The target is a lipocalin-like domain-containing protein from Ignavibacteria, and the sequence used here may represent a single domain of it.

Target sequence: MNCFNSYFFLFLIFIAGNITAQSESSFNANFDLSRVEGVWIIDLRPTPDSEPYLKEFVIENIEGNSFSGIFYDTDFENGSFNLSWDKLYFAFTTKDASNTYFHSGYVEEEIMYGISFSPERSFTAPWRGKKND

The binder is a nanobody (VHH) of 120 residues, numbered sequentially along the chain rather than by an antibody scheme.

Starting nanobody: QVQLQESGGGLVQAGGSLRLSCAASGSIGDVRLLGWYRQAPGKQRELLASILSTGNISYADSVKDRFTISRDNAKNTVYLQINSLKPEDTAVYYCNSRQRTGRSTITAYWGQGTQVTVSS

Predicted starting complex, target first:
């Protein structure tokens, strides 16, 4: 597992256009995005001891590293994958009538791990998902 | 407004088959997902099969290889062929349509459900 700061590292150290990448050349972005596209069943239970609260997270229209879909009955078009790490990382936002939600996470061994955040609500919630085949 | 009506449920012996139908009527708009769910007494509703607007079809592991979802767009109808039925498949079966109804809003429409009872 690699703990480098790829975007931020590039912005923090530049002098006269010289970039020193702290590359761990062992990174491999061999993710099959066709296996990620489709319907994921995610558990959005409000607390760890709550009953499961299963919803659909749809990933569709993958184009390069971008995607759109449906999350908790909300349409979104701003999904982004990052394939440069040891896991398939993703991020996107959704909006309801009152709030914006920020979602991020990764896929590892056919399990999705996500965190949702709303600054307006002071709300942070982890969730997990499994893909329907 | 969209109305969904399931049909085709009933009592069947283990190993049998049924074909469930879900007819959609009303103001059918931008359909993003068509799905079949079931809910057994005391259990949560579970998604069994879905068709995305892209044509992608998927199944829950519990019914994979026994159930087949299909659609007839001319009739605004979605089907679930349920084969090799087991007593644990006993449930109320619901169809669901998720449609875009606002700029970012997805509305879920549900049918009233059809009972499937599998005798051992």
């Amino acid at each position: 597992m690699n703990c480098f700061n790829s975007y931020f590292f590039l912005f923090l150290i530049f002098i006269a256009g010289n970039i020193t990448a702290q590359s761990e050349s062992s990174f491999n972005a061999n993710f099959d995005l066709s296996r990620v596209e489709g319907v994921w069943i995610i558990d959005l239970r409000p607390t760890p001891d709550s009953e499961p609260y299963l919803k659909e997270f749809v990933i569709e229209n993958i184009e390069g590293n971008s995607f759109s879909g449906i999350f908790y009955d909300t349409d979104f078009e701003n999904g982004s994958f990052n394939l440069s790490w040891d896991k398939l990382y993703f991020a996107f936002t959704t909006k309801d009538a009152s709030n914006t939600y920020f979602h991020s996470g990764y896929v590892e061994e056919e399990i999705m791990y996500g965190i949702s955040f709303s600054p307006e609500r002071s709300f942070t919630a982890p969730w997990r998902g499994k893909k329907n085949d | 407004q969209v109305q969904l009506q399931e049909s085709g449920g009933g009592l069947v012996q283990a190993g049998g088959s049924l074909r469930l139908s879900c007819a959609a009527s009303g103001s059918i708009g931008d359909v993003r997902l068509l799905g079949w769910y079931r809910q057994a007494p005391g259990k949560q509703r579970e998604l069994l099969a879905s068709i995305l607007s892209t044509g992608n079809i998927s199944y829950a592991d519990s019914v994979k290889d026994r159930f087949t979802i299909s659609r007839d767009n001319a009739k605004n109808t979605v089907y679930l062929q349920i084969n090799s039925l087991k007593p644990e498949d006993t449930a109320v079966y619901y169809c669901n349509s998720r449609q875009r109804t606002g700029r970012s809003t997805i509305t879920a429409y549900w049918g009233q459900g059809t009972q499937v009872t599998v005798s051992s």

None of these binders has been made or assayed, and all structures and binding effects are computed.

The site spans strands and loops of the target, with nonpolar residues (V39, I41, V58, I70) set among acidic ones (E37, E56, E60, D73, D75, D133). In the starting design, binder R32, R98 and R100 form salt bridges with target acids, while binder L47, L52 and I106 cover nonpolar surface. CDR2 also reaches the target's C-terminus.

## Trial 1: L33→Y and S58→D

If L33→Y and S58→D are made together, binding is likely to be far poorer. Binder L33, in CDR1, only grazes target V39 and V58, while binder S58, in CDR2, rests against target N132 and D133. The variant has no reliable bound model, so its new contacts are unknown. Tyrosine may crowd the first position and aspartate may repel D133, but this trial cannot separate the effects. The starting design is retained.

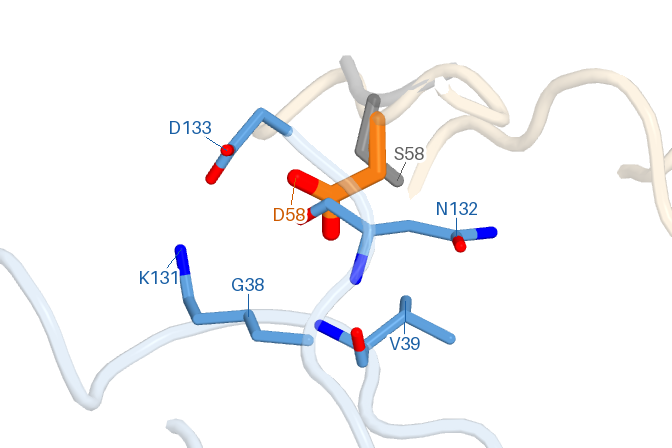
S58→D near target N132 and D133, with the variant laid onto the earlier pose, the old side chain in gray, the new one in orange and target residues in blue. Here and below, any dashes link polar atoms that lie close in one sampled model; some don't hold up in repeat predictions, and the text doesn't count them.

## Trial 2: Y59→M

Introducing Y59→M is predicted to loosen the nanobody's grip greatly. Binder Y59, in CDR2, makes a backbone-to-backbone hydrogen bond with target D133, and the methionine variant cannot be placed with confidence. Methionine offers the same backbone groups, so the contact does not explain the loss. The tyrosine side chain may instead help hold this stretch of the nanobody in shape. The substitution is dropped.

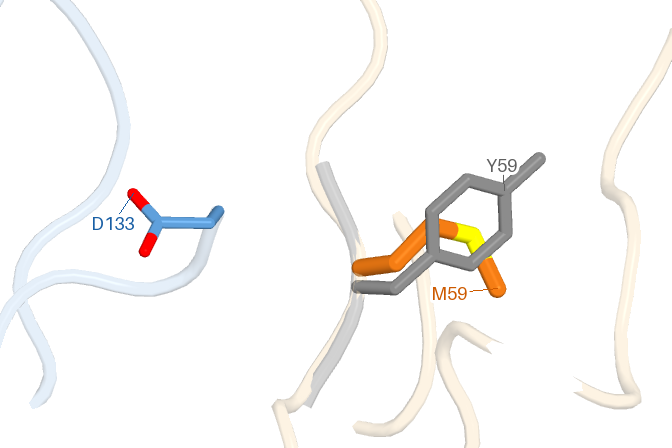
Y59→M beside target D133, with the variant laid onto the earlier pose.

## Trial 3: Y59→H and R98→V

What Y59→H with R98→V produces is much weaker predicted binding. Binder R98, in CDR3, forms salt bridges with target E56 and D73, which a short, uncharged valine cannot reproduce. No dependable complex emerges for the variant. Losing the charge is a plausible cause, but Y59 has already proved sensitive by itself, so the result cannot be assigned to R98. Neither substitution is kept.

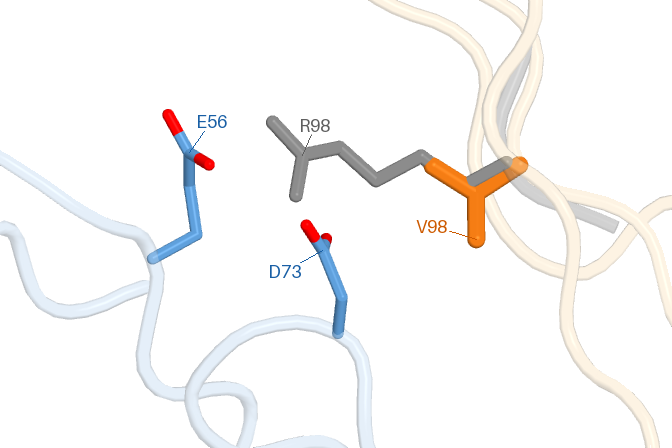
R98→V near target E56 and D73, with the variant laid onto the earlier pose.

## Trial 4: N56→D

The N56→D variant's affinity probably sinks far below that of the best design so far. Binder N56, in CDR2, makes only glancing contact with target G38, and the variant's binding mode is unresolved. Aspartate is about the size of asparagine, which points to charge as the cause: a new carboxylate would lie near target E37. N56 stays.

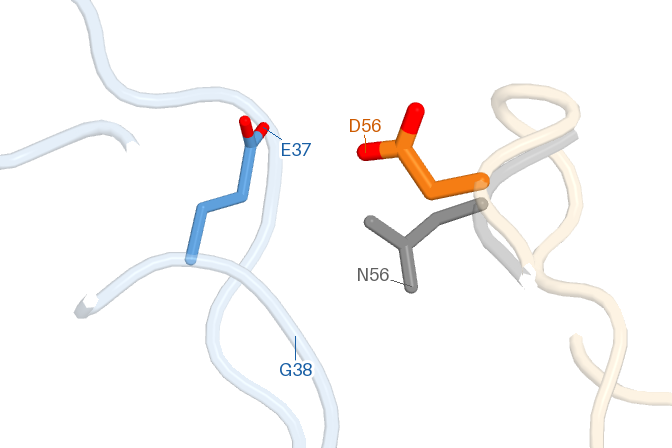
N56→D near target E37 and G38.

## Trial 5: R100→L

The R100→L variant is expected to bind much worse and is discarded. Binder R100, in CDR3, forms a salt bridge with target D75, whereas the leucine variant finds no convincing position on the target. The likely reason is that a nonpolar side chain cannot pair with the aspartate.

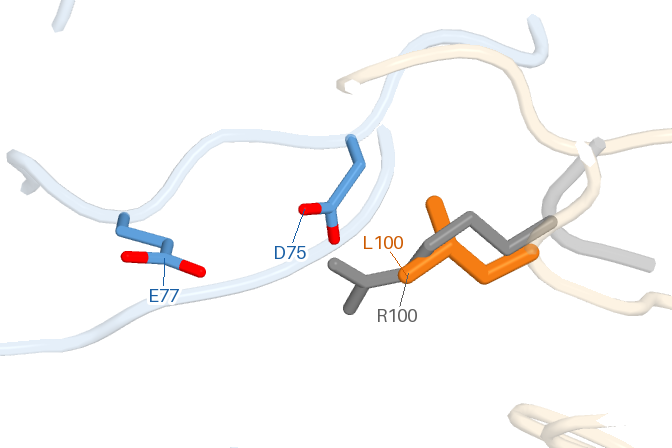
R100→L near target D75 and E77.

## Trial 6: S58→D

With S58→D alone, the binder is likely much looser than the best design so far. Serine's contacts with target N132 and D133 give way to an uncertain binding mode. This substitution is therefore enough for a loss like that in trial 1, leaving the effect of L33→Y unknown. Repulsion from D133 may contribute, as may a poor fit where the small serine sits. It is not carried forward.

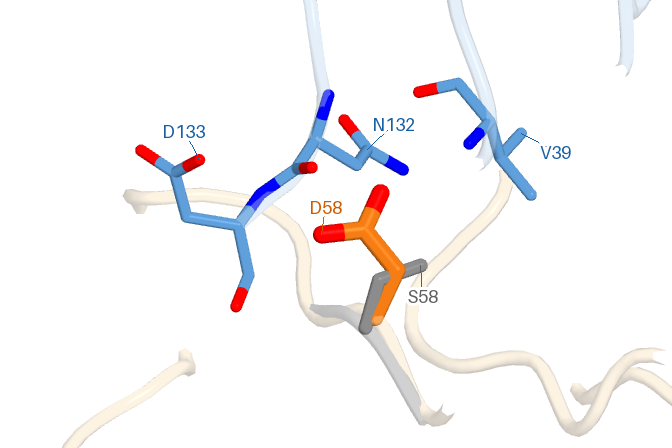
S58→D near target V39, N132 and D133, with the variant laid onto the earlier pose.

## Trial 7: S58→Y

If S58→Y is made, binding is likely to be far poorer. The variant again lacks a trustworthy bound model. Tyrosine is uncharged, so repulsion cannot account for both results at this position. A reading that fits both is that the space beside target N132 and D133 suits a small, neutral side chain. Serine is retained.

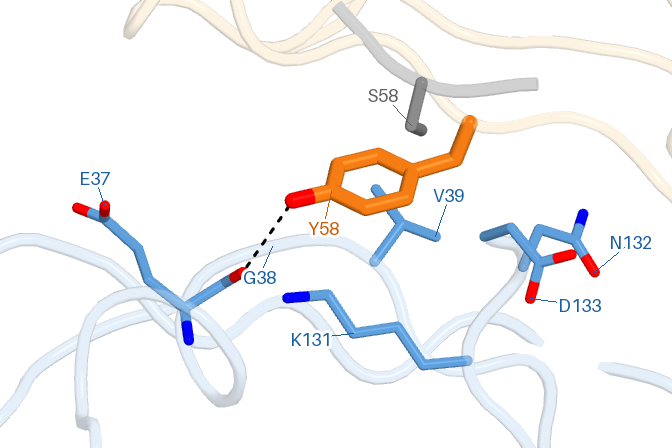
S58→Y among target E37, V39, N132 and D133.

## Trial 8: I106→Y

Adding I106→Y to the best design so far sharply loosens its modelled grip. Binder I106, in CDR3, lies against target I70, D73 and D75, and its backbone hydrogen-bonds to that of D73. With tyrosine, the complex cannot be modelled reliably. The larger ring may not fit where the branched aliphatic side chain does, and could pull the backbone out of register. I106 stays.

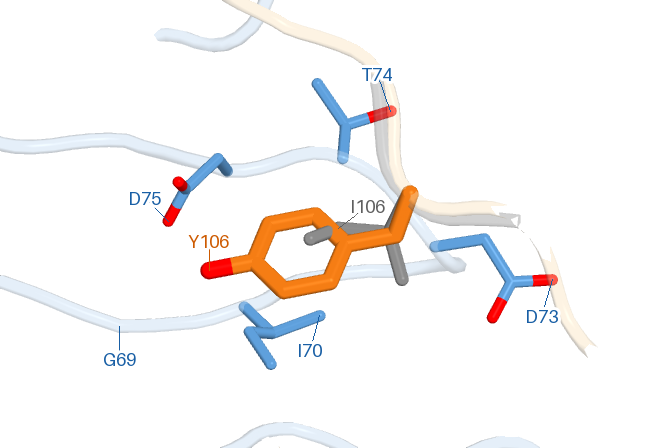
I106→Y near target I70, D73 and D75, with the variant laid onto the earlier pose.

## Trial 9: R100→Y

The predicted result of R100→Y is much weaker binding. Tyrosine cannot form arginine's salt bridge with target D75, and no well-defined complex is obtained. It offers both bulk and a hydrogen-bond donor, yet fares poorly as leucine does, which suggests that positive charge is what matters here. The starting design remains the best design so far.

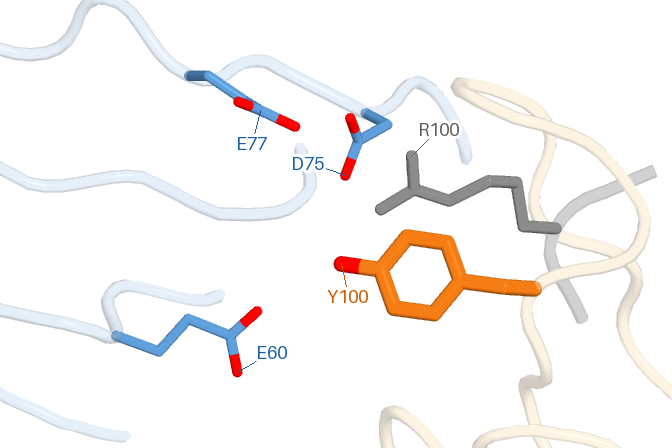
R100→Y near target E60, D75 and E77.

## Trial 10: R100→K

The R100→K variant's affinity probably rises above that of the best design so far. Binder K100 preserves the salt bridge with target D75 and also settles against that residue more closely than arginine does. Together with the leucine and tyrosine results, this suggests that the position needs a cation, and that lysine's slimmer end fits better than a broad guanidinium group. K100 is carried forward.

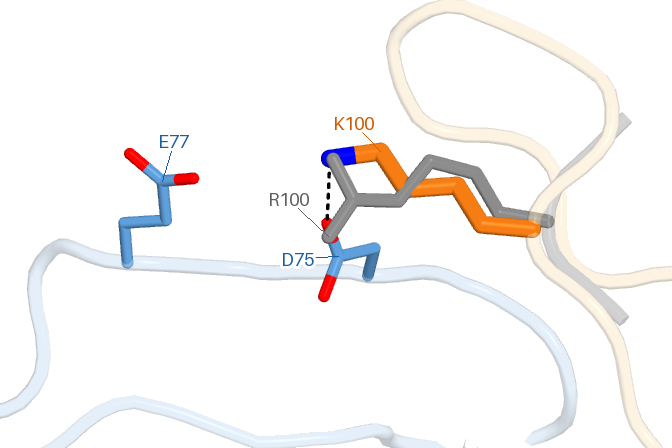
R100→K near target D75 and E77.

## Trial 11: L33→R

The L33→R variant is predicted to bind far worse and is dropped. Leucine's light contact with target V39 and V58 is replaced by no dependable arrangement. Although the site is acidic overall, this patch is nonpolar, and a long, charged side chain may be hard to accommodate there. A residue can evidently matter even when it makes little contact.

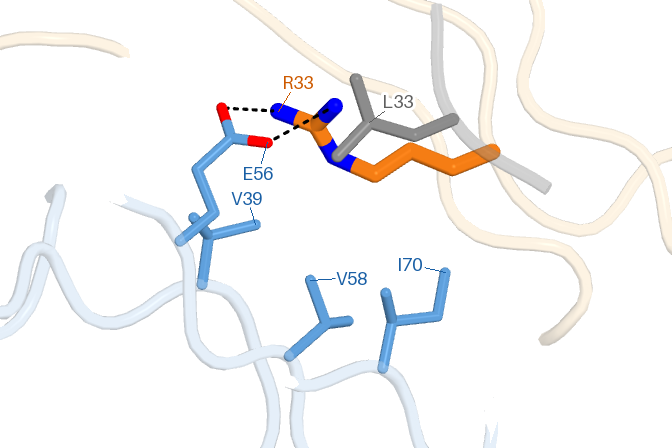
L33→R near target V39, E56, V58 and I70.

## Trial 12: R103→E

With R103→E, the binder is likely tighter than the best design so far. This CDR3 position only brushes target D75, both as arginine and as glutamate. The contacts do not explain the gain, which runs against a simple expectation from charge. An indirect effect on the loop, which also carries binder R98 and K100, is possible. E103 joins K100 in the best design so far.

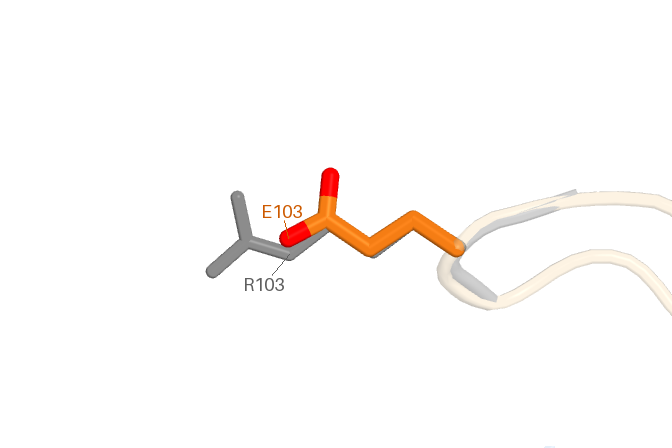
R103→E, with no target residue close enough to be drawn.

## Trial 13: T54→L and Y59→W

If T54→L and Y59→W are combined, binding is likely to be far poorer. Binder T54, in CDR2, sits at the fringe of target E37, E60 and N61, and binder Y59 supplies the backbone bond to D133. The variant yields no credible complex. Leucine may suit those polar neighbours badly, but every variant lacking Y59 has fared poorly, so the cause is unresolved. Both substitutions are discarded.

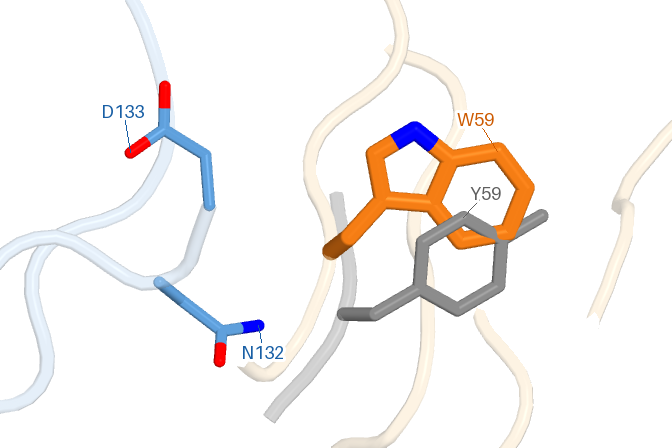
Y59→W near target N132 and D133.

## Trial 14: L52→F and S104→H

Introducing L52→F with S104→H is predicted to loosen the grip greatly. Binder L52, in CDR2, covers target G38, V39 and V58, while binder S104, in CDR3, makes a backbone-to-backbone hydrogen bond with target D75. The variant's placement is uncertain. Both substitutions put rings at close contacts, and either could cause crowding. Neither is kept.

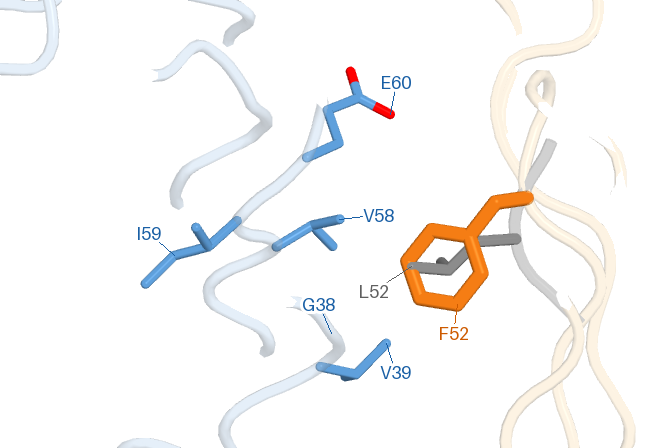
L52→F near target G38, V39 and V58, with the variant laid onto the earlier pose.

## Trial 15: L52→F

What L52→F produces by itself is much weaker predicted binding. Here a bound model is available: F52 still meets target G38 and V58 but loses V39. Elsewhere, binder R32 leaves target I70, binder Q44 loses its hydrogen bond to the backbone of target P52, and binder S58 leaves target N132. These scattered losses suggest that the ring shifts the whole nanobody. L52 stays, and the effect of S104→H remains unknown.

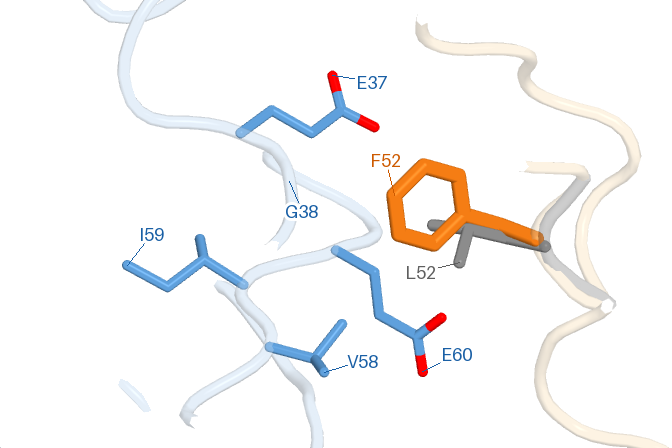
L52→F near target G38 and V58, with the earlier binder laid onto the new pose.

## Trial 16: T54→S and N56→K

With T54→S and N56→K, affinity probably rises above that of the best design so far. Binder S54 keeps a faint contact with target E37 but no longer reaches E60 or N61. Binder K56 lies firmly against target E37 and G38, which asparagine only skims, although it also approaches the like-charged target K131. A cation near E37 would be consistent with the loss from N56→D, but no salt bridge appears, and neither substitution is tested alone. Both are carried forward.

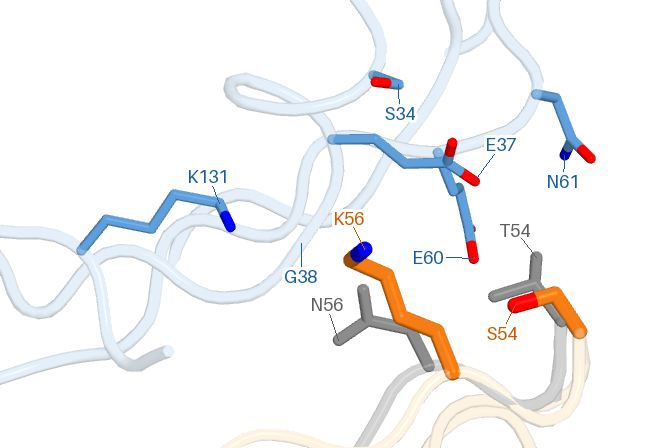
T54→S and N56→K near target E37, G38, E60 and K131.

## The final design

The best design overall carries T54→S, N56→K, R100→K and R103→E. It is predicted to bind far better than the starting nanobody, with a confidently modelled interface. Most original contacts persist, although binder R98 now pairs only with target E56, and binder I106 also reaches target T74.

Final nanobody: QVQLQESGGGLVQAGGSLRLSCAASGSIGDVRLLGWYRQAPGKQRELLASILSSGKISYADSVKDRFTISRDNAKNTVYLQINSLKPEDTAVYYCNSRQKTGESTITAYWGQGTQVTVSS

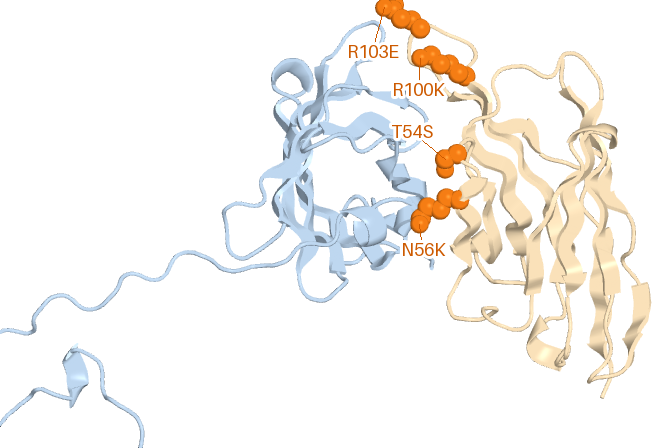
The final complex, with the target in pale blue, the binder in pale orange and the side chains that differ from the start as orange spheres.

## What the target wants from a binder

The predictions favor cations that directly meet the target's acids: binder R32 at E60 and D75, R98 at E56, and especially lysine at position 100 against D75. Only the last position is tested in isolation. Lysine at 56 beside target E37 is favored in combination with serine at 54. Positive charge is not helpful everywhere, since leucine is preferred to arginine at 33, and glutamate at the peripheral position 103.

The nonpolar surface appears to suit aliphatic side chains, with binder L52 over target G38, V39 and V58, and binder I106 against target I70. At the target's C-terminus, the predictions favor a small, neutral residue at binder position 58 and the original tyrosine at 59. The backbone bonds from binder Y59, S104 and I106 persist in the final model, as do the untested framework contacts of Y37, Q44, L47 and D61.

The substitutions to avoid, by these predictions, are aromatic rings at 52, 58 and 106, aspartate at 56 or 58, uncharged residues at 100, and replacement of Y59.